The target is the uncharacterized Arabidopsis thaliana protein At4g17700: MEEYEFLVRVREAGGFDIEHLMDTKPSSCVIGCREFDNNDDYNAHIVLFARMGIHKYNMIQGTNLQLSCVEKYNYRSPRVYSAFYITLIAKDPDACNSLVTFQTRVVEEGFNMTKLSCNIARPKPGPQENAALPRHSVDLEPVDVFYKGSLPEWPPEDAFNDNI

The starting antibody Fv, numbered sequentially along each chain, is: VH: EVQLVESGGGVVQPGRSLRLSCSASGFTFSDYAMSWVRQAPGKGLEWVAYISYDGSNKYYPDSVKGRFTISRDNSKNTLFLQMDSLRPEDTGVYFCAREWDYEYFDYWGQGTPVTVSS VL: DIQMTQSPSSLSASVGDRVTITCRASQSISNYLTWYQQTPGKAPKLLIYDASELQTGVPSRFSGSGSGTDYTFTISSLQPEDIATYYCQQYYNLPYTFGQGTKLQIT

Every structure here, like every gain, loss or tie, is a computational estimate rather than a measurement.

We begin with VH tyrosine 53 to glutamine and VL aspartate 50 to glutamate. The tyrosine rests against target Arg79, while the aspartate has no steady partner. Relative to the starting design, our reference until something beats it, predicted binding is unchanged. Glutamine still meets Arg79, and glutamate forms a salt bridge with target Arg105 and a hydrogen bond with Asn119. Losses elsewhere may offset these gains. As with any tie, we keep the reference.

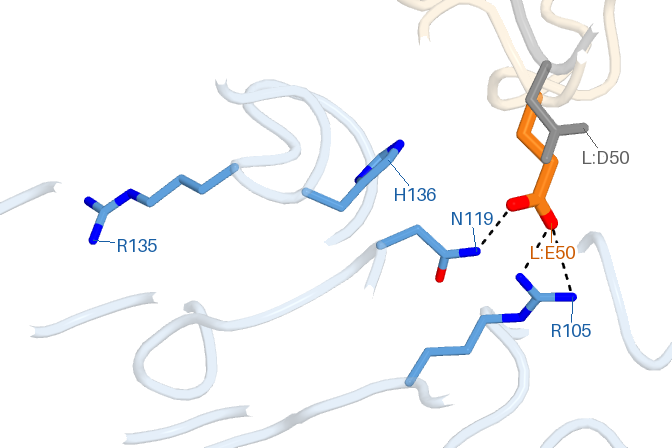
VL aspartate 50 to glutamate, old side chain gray and new orange, with target Arg105, Asn119, Arg135 and His136 in blue. Dashes in these pictures mark polar contacts in a single prediction; some don't hold up in repeat predictions, and the text doesn't count them.

Next come VH lysine 58 to threonine, VL glutamate 53 to asparagine and VL threonine 56 to aspartate, all at positions without steady contacts. The variant is predicted to associate as readily as the reference. VL Asn53 reaches target Pro142 and VL Asp56 pairs with target Lys115, but these contacts may be too peripheral to matter.

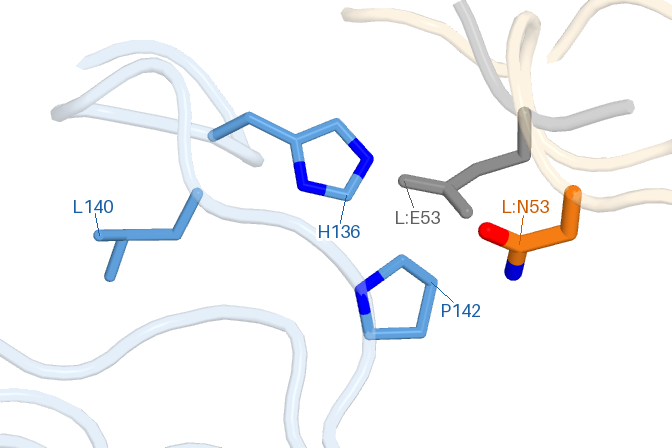
VL glutamate 53 to asparagine, near target His136, Leu140 and Pro142.

Round three changes two other unengaged residues, VH serine 52 to arginine and VL asparagine 31 to aspartate. Benchmarked against the reference, the variant ranks higher for predicted binding, and both replacements carry forward. The arginine makes a salt bridge with target Glu3 and a hydrogen bond to the Ser28 backbone, while the aspartate lies against target His136. The charge pair plausibly helps, though neither replacement is tested alone.

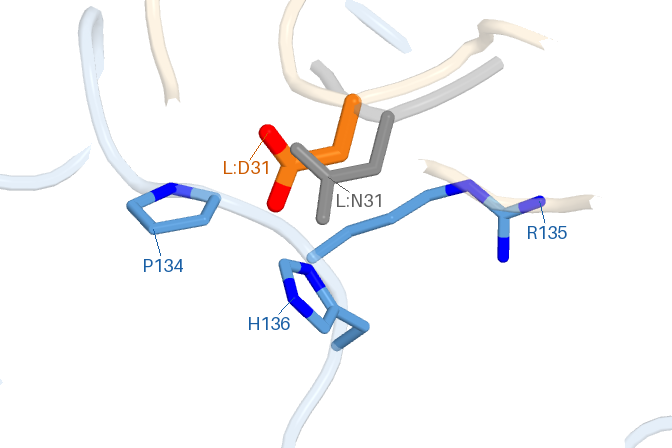
VL asparagine 31 to aspartate, beside target Pro134, Arg135 and His136.

Now take VL tyrosine 92 to asparagine. The tyrosine leans on target Arg11 and also makes a backbone hydrogen bond to it. With asparagine, the modelled binder holds the target less firmly, so tyrosine stays. The smaller residue only grazes target Val8 and Arg11, suggesting that the ring supplies useful packing.

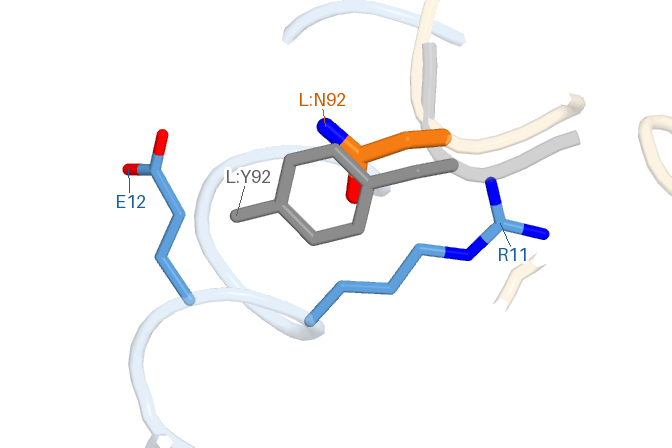
VL tyrosine 92 to asparagine, with target Arg11 and Glu12.

Round five tries VH tryptophan 100 to arginine, where the indole touches target Tyr81 and Glu109. In the predictions, this appears neutral and is dropped. The pose shifts, and arginine lies along target Val80 and Tyr81 while pairing with Glu109, perhaps trading aromatic surface for a comparable charge attraction.

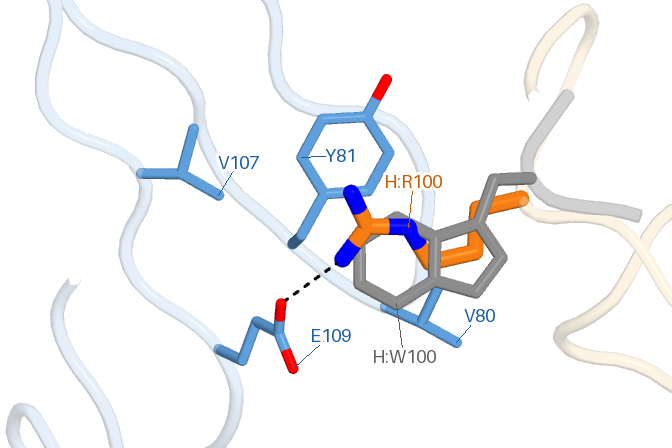
VH tryptophan 100 to arginine, among target Val80, Tyr81, Val107 and Glu109.

We turn to VL serine 30 to tyrosine. The serine just brushes target Leu133 and Arg135. Computed binding stays level with the reference, which stands. The ring settles on target Ala132, but VH hydrogen bonds to target Arg76 and Tyr81 disappear, possibly cancelling any benefit.

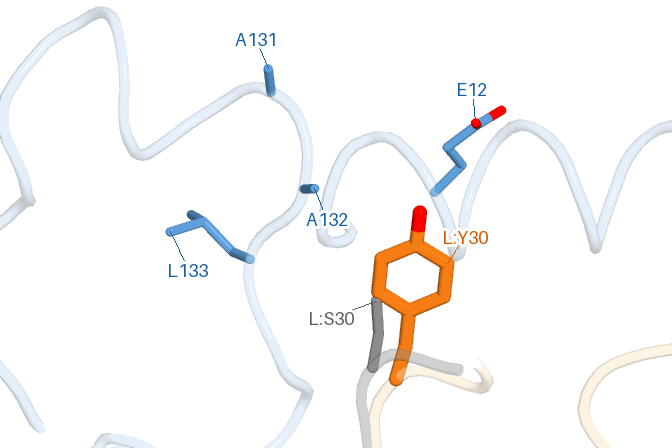
VL serine 30 to tyrosine, near target Glu12, Ala131, Ala132 and Leu133.

Round seven combines VH tyrosine 32 to tryptophan with VH arginine 52 to lysine. The tyrosine touches target Val80, and the arginine engages target Glu3 and Ser28. This variant is expected to associate more readily, and becomes the reference. Both new residues keep the same partners, so the contacts do not explain the gain. The larger ring might cover the valine better, but the two effects cannot be separated.

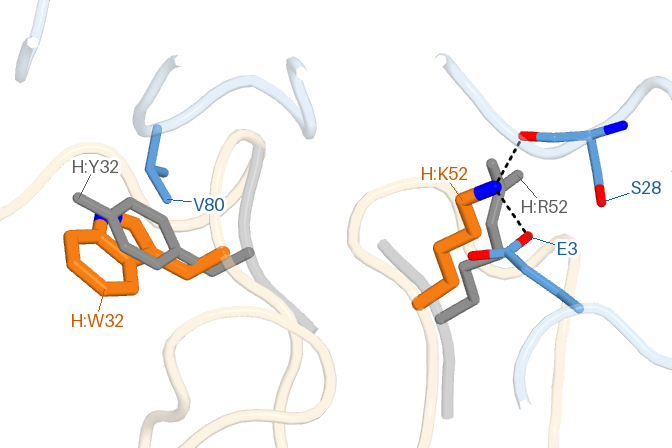
VH arginine 52 to lysine and tyrosine 32 to tryptophan, with target Glu3, Ser28 and Val80.

Then comes VL aspartate 31 to serine. In the current reference, the aspartate only skims target Pro134 and Arg135. The variant probably ranks lower for predicted binding and is set aside. Serine sits against Arg135, while VH Tyr59 loses its packing with target Glu2. Removing a negative charge near an arginine may cost something in this setting.

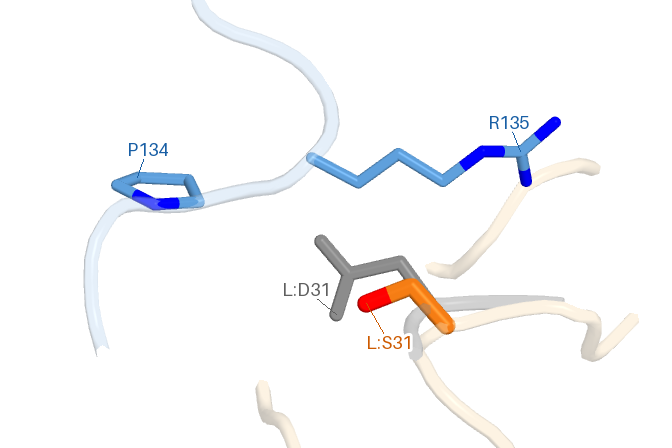
VL aspartate 31 to serine, beside target Pro134 and Arg135.

Round nine is VL serine 30 to arginine, at a position scarcely touching target Arg135. The binder is predicted to hold the target just as firmly, so serine remains. Arginine donates hydrogen bonds to the target backbone at Glu12, Asn130 and Ala131. Here, the cost of ordering and desolvating a long, charged side chain may consume their benefit.

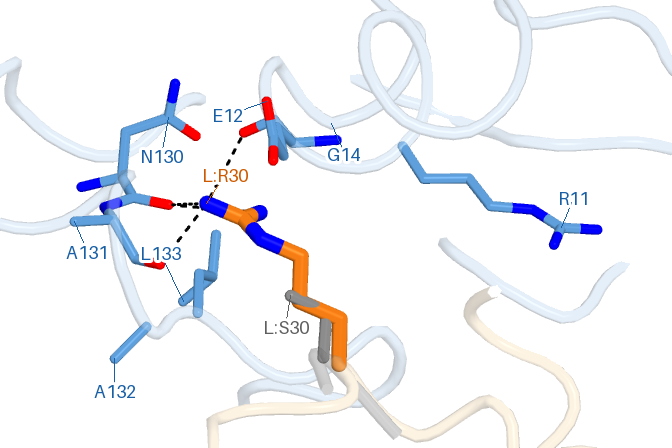
VL serine 30 to arginine, near target Glu12, Asn130 and Ala131.

Now consider VH tryptophan 32 to tyrosine with VL glutamate 53 to tyrosine. The tryptophan covers target Val80, and the glutamate hardly reaches target His136. The pair appears to compromise computed binding and is rejected. VH Tyr32 keeps the valine contact and VL Tyr53 meets the histidine, but VL Tyr92 loses its packing against target Arg11. That loss or the smaller ring at VH 32 could be responsible.

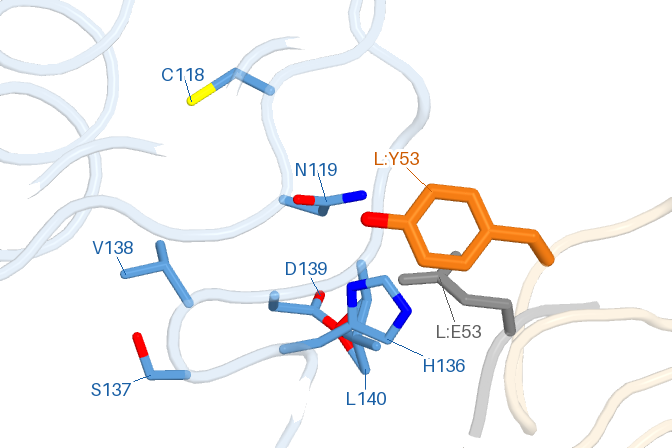
VL glutamate 53 to tyrosine, near target Asn119, His136 and Leu140.

Round eleven brings VL tyrosine 32 to histidine and VL serine 52 to histidine. The tyrosine lies against target Arg11 and Arg135, while the serine has no lasting contact. Predicted binding is unchanged, and so is the reference. VL His32 keeps both partners and adds a hydrogen bond to Arg11, and VL His52 meets target His136. One flat ring seems able to stand in for another.

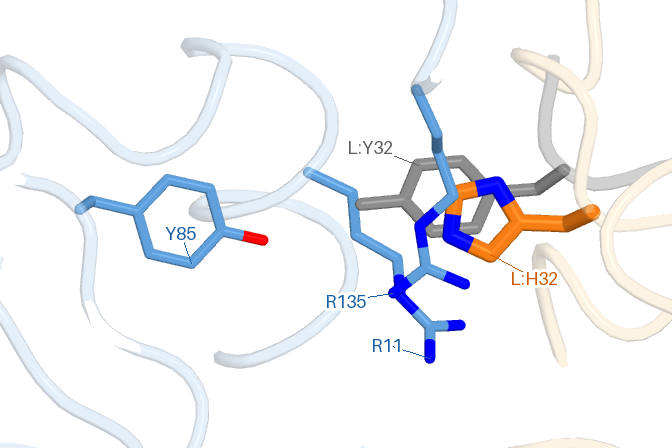
VL tyrosine 32 to histidine, with target Arg11, Tyr85 and Arg135.

Round twelve joins VL serine 30 to arginine with VL aspartate 31 to serine. Both old residues graze target Arg135, and the aspartate also skims Pro134. The variant is predicted to associate slightly more readily, and becomes the reference. VL Arg30 now hydrogen-bonds to the target backbone at Arg11, Glu12, Asn130 and Leu133, and its own backbone pairs with that of Arg135. VL Ser31 rests on target Pro134, and VH Glu103 gains a salt bridge to target Arg135. Neither replacement helps alone, so perhaps the smaller, neutral neighbour lets the arginine seat better.

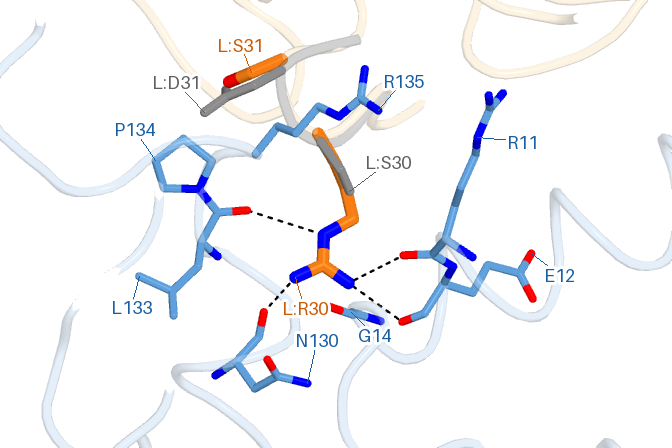
VL serine 30 to arginine and aspartate 31 to serine, with target Arg11, Glu12, Asn130, Leu133, Pro134 and Arg135.

Next are VH aspartate 31 to glutamate, VH aspartate 101 to tryptophan and VL aspartate 50 to asparagine. These aspartates form salt bridges with target Arg79, Arg76 and Arg135, respectively. Against the reference, the variant ranks far lower for predicted binding and is discarded. It cannot be placed reliably on the target, so its contacts are unknown. Losing two negative charges while adding a bulky ring is a plausible cause, but no single replacement can be blamed.

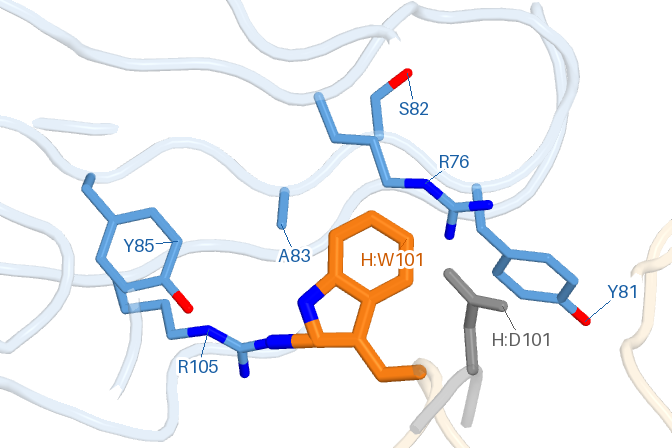
VH aspartate 101 to tryptophan, with the old binder overlaid on the new pose, near target Arg76, Tyr81 and Tyr85.

Round fourteen tests VL aspartate 50 to leucine. The aspartate pairs with target Arg135 and hydrogen-bonds to His136. With leucine, the modelled binder holds on just as firmly, and the reference stays. Leucine nestles against target Asn119 and Arg135, with a backbone hydrogen bond to the latter, which may compensate for the lost charge pair.

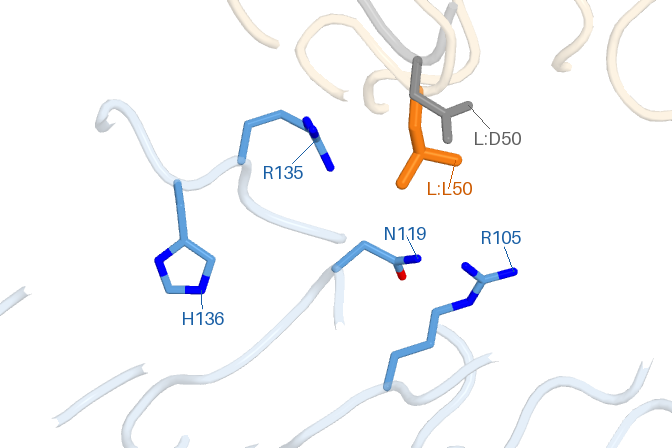
VL aspartate 50 to leucine, among target Arg105, Asn119, Arg135 and His136.

The best design overall comes from round twelve: VH: EVQLVESGGGVVQPGRSLRLSCSASGFTFSDWAMSWVRQAPGKGLEWVAYIKYDGSNKYYPDSVKGRFTISRDNSKNTLFLQMDSLRPEDTGVYFCAREWDYEYFDYWGQGTPVTVSS VL: DIQMTQSPSSLSASVGDRVTITCRASQSIRSYLTWYQQTPGKAPKLLIYDASELQTGVPSRFSGSGSGTDYTFTISSLQPEDIATYYCQQYYNLPYTFGQGTKLQIT

It differs from the start by VH tyrosine 32 to tryptophan, VH serine 52 to lysine, VL serine 30 to arginine and VL asparagine 31 to serine. Its predicted binding is far better than the starting design's, with moderate confidence in the modelled interface.

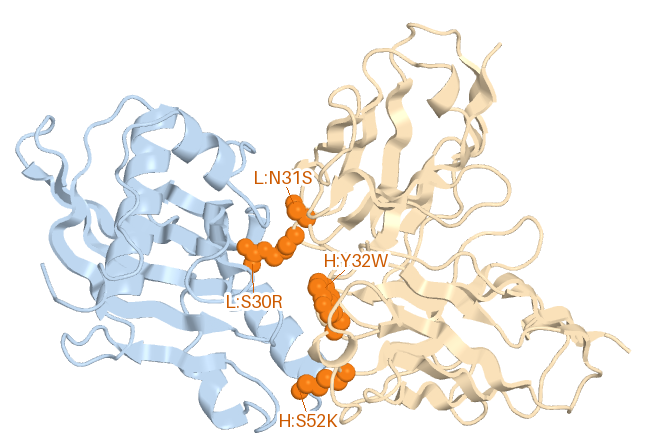
The final complex, target pale blue and binder pale orange, with side chains that differ from the start as orange spheres.

So what does this target want? The predictions favor acidic residues at VH 31, 101 and 103 facing its Arg79, Arg76, Arg11 and Arg135, and a positive residue at VH 52 facing its Glu3. They favor rings at VL 32 and 92 against target Arg11, and tryptophan at VH 32 over target Val80, at least alongside VH Lys52. Arginine at VL 30 adds a little when serine sits beside it, while VH 100 and VL 50 tolerate quite different side chains that preserve contact. The predictions argue against shrinking VL Tyr92, against removing several acidic groups while adding bulk, and against assuming that extra contacts alone make a better binder.